# Substitutions in a minibinder against a bacterial DUF433 domain-containing protein

The starting design was a 67-residue minibinder that lay with its first helix against a bacterial DUF433 domain-containing protein.

Target sequence: MANLAKRITVDLEQCGGRPCIRGMRVRVTDVLDLLAVGLTPEQVISELPYVELDDVRACIRFASQRLDHTVVTEESSGLTPNCHLVLHFG

Starting design: SLARMKYLLTKTIAYLRFYPWHGFGFSKEETAEKMRKHKEKKLKKAKPEDREIVERAYEAAIEKILN

Predicted structure:
């Protein structure tokens, strides 16, 4: 099993405590927003060469684990990020 | 509109591509210079109708880096 969790870092000084990729100033949400507007993972790493395919997979896994906590979405609330898929500044 | 989406995507990608350079020890000015060089590379491949979008997007992304 690839240890994708190690690719996500949370550093108060680097990203303000936001989840980022391998200590870089690229947030998980930055990658997810690019995917949401239609870029493939291959296009993401082509545009951001310091990002690897496993980093993109790590971002997806991280988000998936954060959303998969309500076994009963009909009876309890899960994470409800309102603007998590909106393009940065746009 | 398609043009606005292209602008925002181009600006966002340019910013994300070069913003981490500050964390690698490059100054904001050095980062802006690398962005200008990359802009020229993008312009050479851009369709004529997209060249103004690329110019504006990179200018805005560079301003974000410098401020």
């Amino acid at each position: 099993m690839a240890n994708l969790a190690k690719r996500i870092t949370v550093d108060l000084e680097q990203c303000g405590g936001r989840p980022c990729i391998r200590g870089m100033r690229v947030r998980v949400t930055d990658v997810l927003d690019l995917l949401a507007v239609g870029l493939t993972p291959e296009q993401v790493i082509s545009e951001l060469p310091y990002v690897e395919l496993d980093d993109v997979r790590a971002c997806i896994r991280f988000a998936s684990q954060r959303l998969d906590h309500t076994v009963v979405t009909e009876e309890s609330s899960g994470l409800t990020p309102n603007c998590h898929l909106v393009l940065h500044f746009g | 509109s398609l043009a606005r989406m292209k602008y925002l995507l181009t600006k966002t990608i340019a910013y994300l591509r070069f913003y981490p350079w500050h964390g690698f020890g490059f100054s904001k000015e050095e980062t802006a210079e690398k962005m200008r060089k990359h802009k020229e590379k993008k312009l050479k491949k851009a369709k004529p109708e997209d060249r103004e979008i690329v110019e504006r997007a990179y200018e805005a992304a560079i301003e974000k880096i410098l401020n």

Along helix 1, binder L9 rested against target L39, I13 against E47, Y19 against R25 and P20 against Y50. Binder L16 contacted target D30 and L48 and made a backbone hydrogen bond to Y50, while binder R17 reached E47 and P49. From helix 2, K42 formed a salt bridge with target E47.

All structures and binding changes described here were computed, not measured. Each step modified the best design so far, called the template, and was compared with it.

## G23D

Binder G23, in helix 1, only grazed target R25. With G23D, the design was predicted to bind more tightly than the template. The aspartate made light contact with target Q14, M24 and R25, and its negative charge probably suited the nearby arginine. This variant became the template.

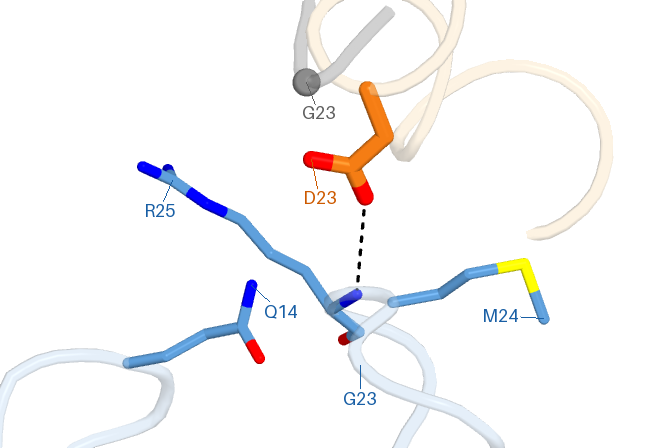
G23D near target Q14, G23, M24 and R25, with the old side chain in gray, the new one in orange and target residues in blue. Here and below, any dashes link polar atoms that lie close in one sampled model; the text goes by what most predictions agree on, which may be fewer bonds.

## K42N

K42N replaced the helix 2 lysine that paired with target E47. After this substitution, the predicted affinity was lower. The shorter, neutral asparagine made no lasting contact with the target, which suggested that the salt bridge had been useful. K42 was kept.

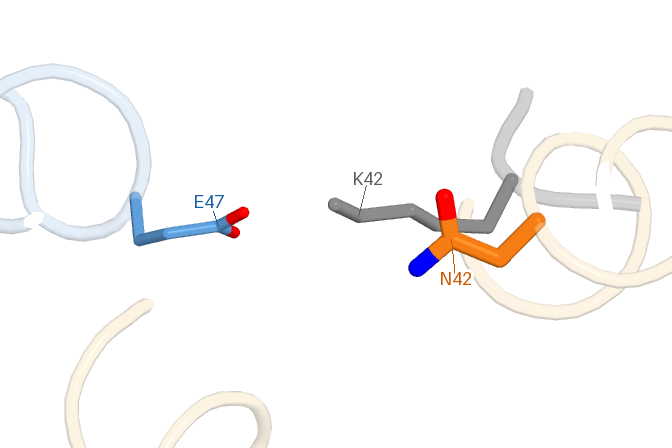
K42N beside target E47.

## T12M/L16P

Binder T12 brushed target L34, and L16 contacted D30, L34 and L48 while hydrogen bonding to Y50. The predictions suggested that T12M/L16P would render the binder far less potent at binding. No reliable bound arrangement emerged, and the pair was dropped. Proline may have distorted helix 1, although its effect was not separated from that of the methionine.

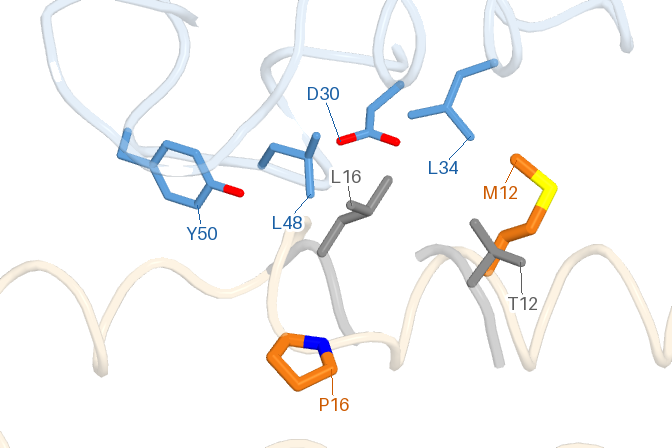
T12M/L16P overlaid on the template's pose, with target D30, L34, L48 and Y50.

## R17E

Binder R17 hydrogen bonded to the backbone of target E47 and lay against P49. R17E appeared highly detrimental to modelled binding, and the variant could not be placed with confidence. Glutamate cannot donate that hydrogen bond, and its charge may also have been repelled by E47. The arginine stayed.

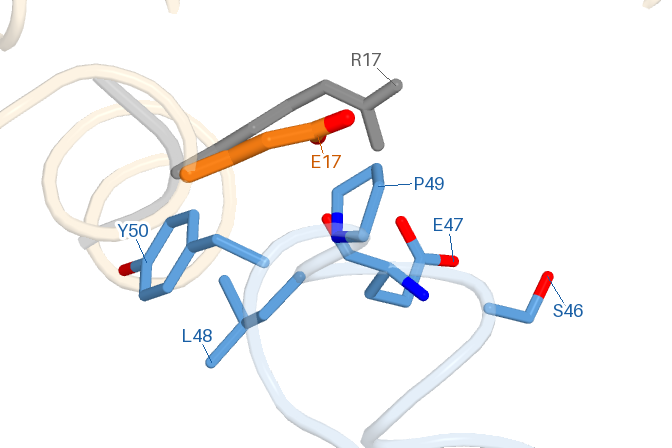
R17E overlaid on the template's pose, with target S46 through Y50.

## H22E

H22E altered a binder histidine that hydrogen bonded to target R25. The model indicated essentially unaltered binding. The glutamate formed a salt bridge with R25, and binder Y19 exchanged its hydrogen bond to that residue for one through the backbone. The gains and losses may have cancelled, and the template retained H22.

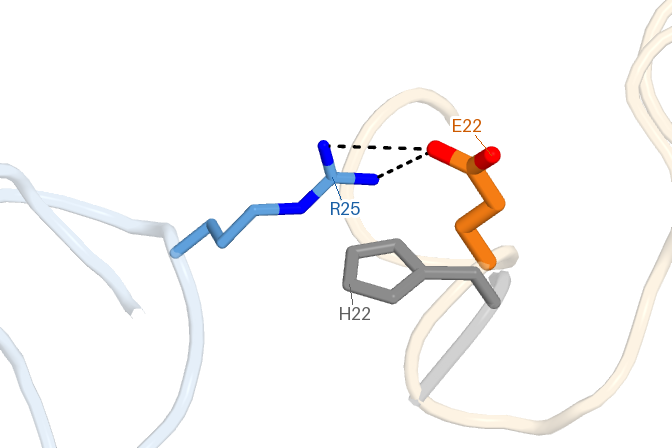
H22E beside target R25.

## L16Y/H22W

L16Y/H22W enlarged both the leucine seated among target D30, L34 and L48 and the histidine bonded to target R25. The resulting design was predicted to be a much looser binder than the template. It had no dependable pose and was set aside. Crowding around position 16 was a plausible cause, but the tryptophan could also have contributed.

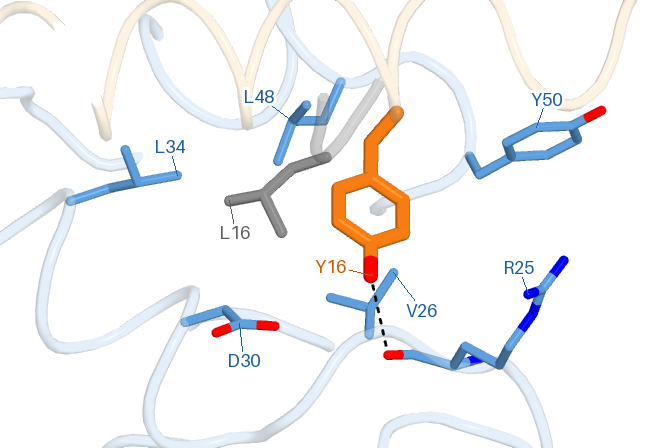
L16Y with target R25, V26, D30, L34, L48 and Y50.

## I13K

Binder I13 leaned against target E47. After I13K, the computed affinity was far lower, and no trustworthy complex was obtained. Although lysine might have paired with E47, target L34, L39 and L48 were also nearby, and a charge was probably hard to accommodate among them. I13 was retained.

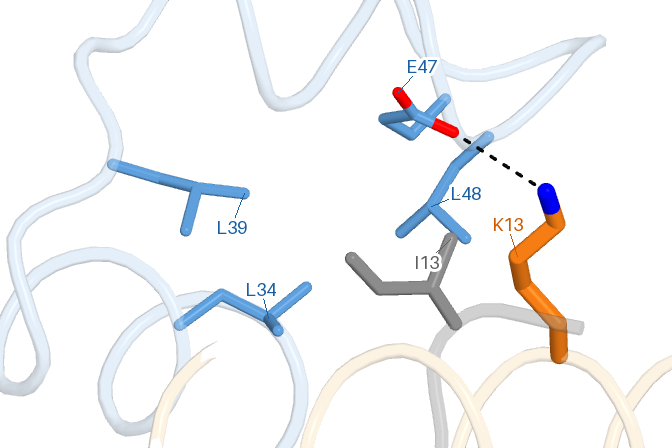
I13K with target L34, L39, E47 and L48.

## L9M

Binder L9 contacted target L39. L9M was predicted to leave the binder less potent at binding than the template. The methionine reached both V37 and L39, and binder M5 and T12 gained contacts with target V37 and L34, respectively. However, the hydrogen bonds from binder L16 to Y50 and from binder Y19 to R25 disappeared. The longer side chain may have shifted the helix at the expense of its far end, and L9 stayed.

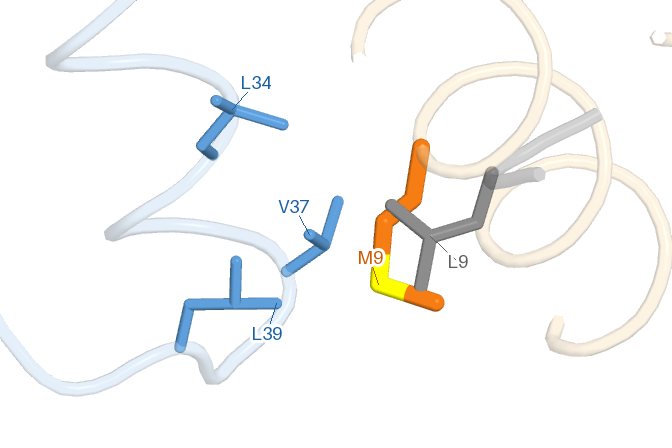
L9M with target L34, V37 and L39.

## R17Y/F24Y

Binder R17 engaged the target's E47 backbone and P49, while binder F24 rested against Y50. R17Y/F24Y appeared strongly detrimental to predicted binding. The variant found no convincing position on the target and was not carried forward. Loss of the arginine could explain both this result and that of R17E, though F24Y was never tested alone.

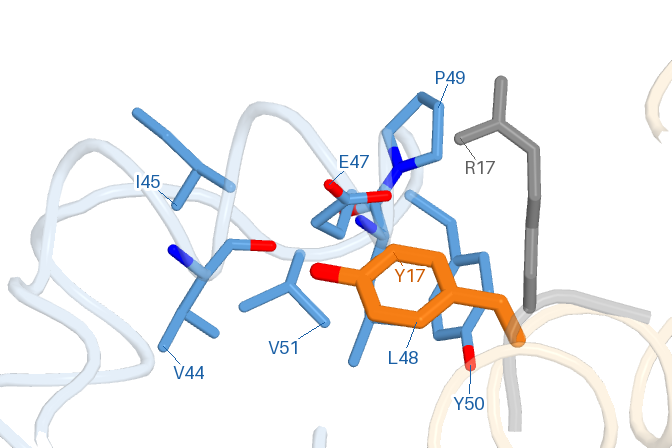
R17Y overlaid on the template's pose, with target residues including E47, L48, P49 and Y50.

## T12K/W21L

T12K/W21L changed a threonine that lightly touched target L34 and a tryptophan with no consistent target contact. The model reported improved binding. K12 formed a salt bridge with target D33, whereas L21 still lacked a stable partner. The new charge pair was the more visible explanation, but neither substitution was isolated. Both entered the template.

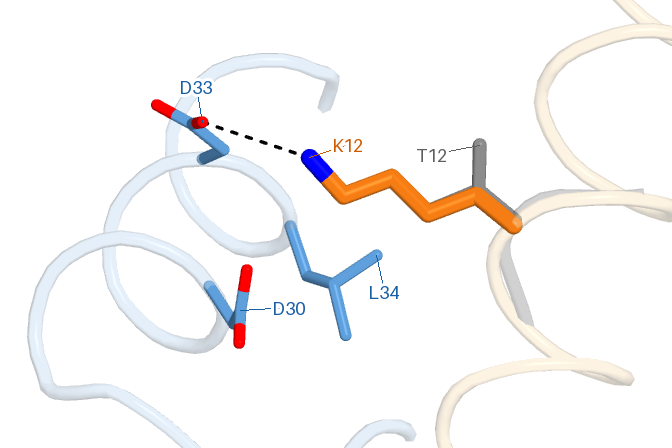
T12K with target D30, D33 and L34.

## K12R

K12R replaced the lysine now paired with target D33. The resulting design was predicted to bind about as tightly as the template. The arginine bridged to target D30 instead and came close to the positively charged target R27. Either basic residue seemed able to use this acidic patch, with repulsion perhaps offsetting any advantage of arginine. K12 remained.

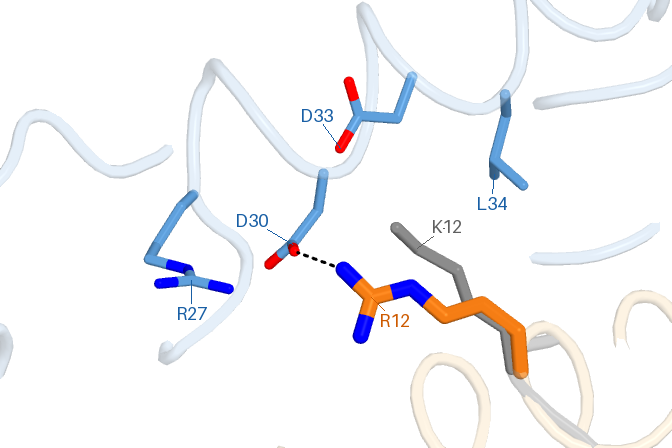
K12R with target R27, D30, D33 and L34.

## D23Y

In the current template, binder D23 hydrogen bonded to target Q14 and lay against R25, forming a salt bridge with it. After D23Y, the predicted affinity was lower. Tyrosine still touched R25 but made neither polar interaction, and binder L9 lost contact with target L39. Aromatic contact apparently could not replace the charge pair, so D23 was kept.

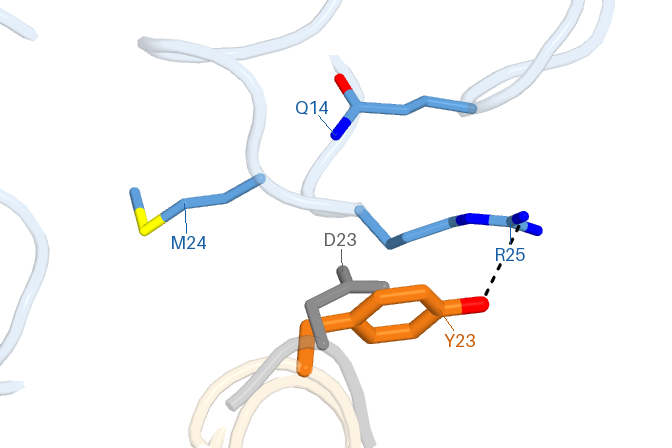
D23Y with target Q14, M24 and R25.

## L16F/K42I

Binder L16 sat against target D30 and L48, and K42 paired with target E47. According to the model, L16F/K42I would make the binder much less potent at binding. No credible pose was found, and the template was unchanged. Isoleucine could not form the salt bridge, and phenylalanine may have been too bulky, but their separate shares were unknown.

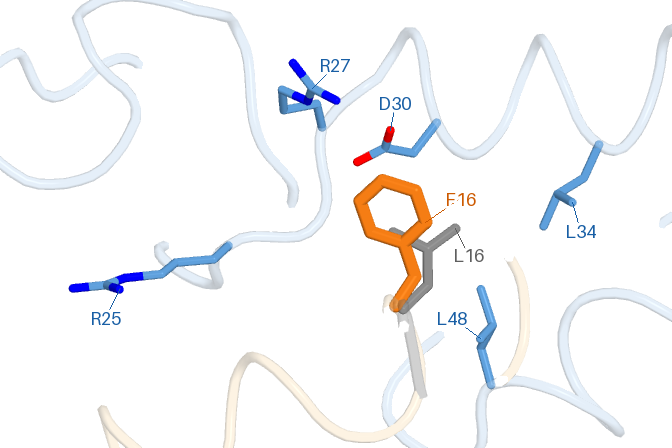
L16F overlaid on the template's pose, with target R25, R27, D30, L34 and L48.

## D23L

D23L put a nonpolar side chain in place of the aspartate that engaged target Q14 and R25. It appeared severely detrimental to computed binding. The leucine only skimmed target G23 and M24. Binder L9 lost target L39, although binder R17 gained a hydrogen bond to the backbone of target S46. Unlike tyrosine, leucine gave up the R25 contact as well as the charge, which may explain the larger penalty. D23 again stayed.

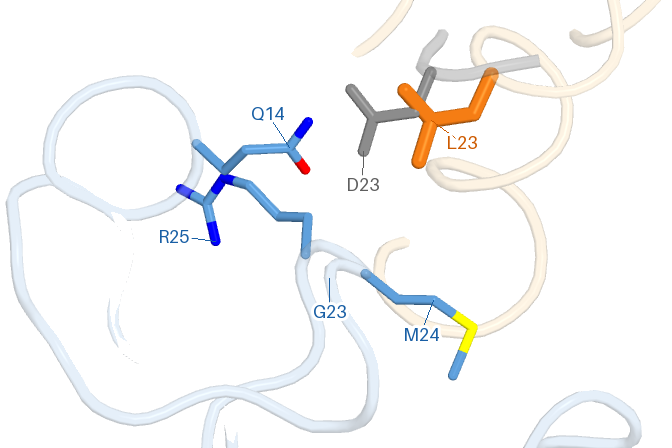
D23L with target Q14, G23, M24 and R25.

## L16M

L16M changed only the leucine lying against target D30 and L48. The model returned impaired binding. Methionine kept both contacts and added L34, and binder K12 gained a salt bridge with target D30, but binder L9 parted from L39. These mixed changes did not clearly explain the result; leucine's branched shape may simply have fitted better. L16 was retained.

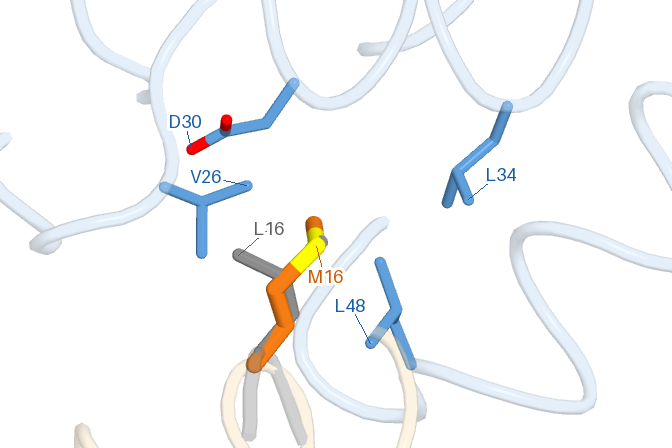
L16M with target V26, D30, L34 and L48.

## Y19V

Y19V shortened a binder side chain that rested against target R25. The resulting design was predicted to be a tighter binder than the template. Valine preserved the R25 contact, and binder F24 gained contacts with target M24 and Y50. The smaller residue may have let this end of the helix settle closer. The substitution was kept.

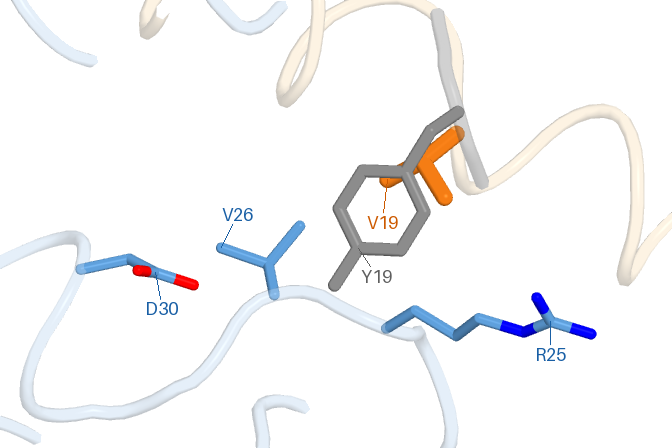
Y19V with target R25, V26 and D30.

## T12K/Y19V/W21L/G23D

The best design overall carried these four substitutions. It was predicted to bind far better than the starting design, with a confidently modelled interface.

Final design: SLARMKYLLTKKIAYLRFVPLHDFGFSKEETAEKMRKHKEKKLKKAKPEDREIVERAYEAAIEKILN

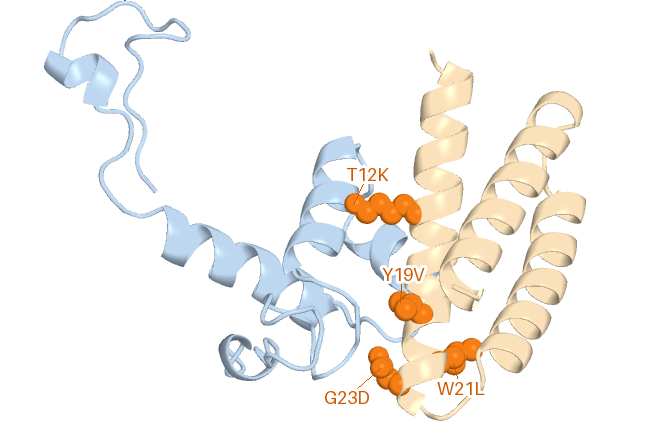
The final complex, with the target in pale blue, the binder in pale orange and the side chains of T12K/Y19V/W21L/G23D as orange spheres.

For this target, the predictions favored a helix with an aliphatic core: binder L9, I13 and L16 facing the surface around target L34, L39 and L48. Polar anchors surrounded that core. These were a basic residue at binder position 12 near target D30 and D33, R17 at the backbone of target E47, and K42 paired with the charge of E47. At the target's R25 loop, the predictions preferred aspartate at binder position 23 and valine over tyrosine at 19, while position 22 accepted histidine or glutamate. Binder P20, L21 and F24 gathered around target Y50 in the final model.

The predictions disfavored lysine at binder position 13, loss of R17 or K42, and tyrosine or leucine in place of D23. Every variant with proline or an aromatic residue at 16 fared much worse, though each carried a second substitution. Even methionine at 9 or 16 lowered predicted binding despite adding contacts, so a local gain was best judged alongside what was lost elsewhere on the helix.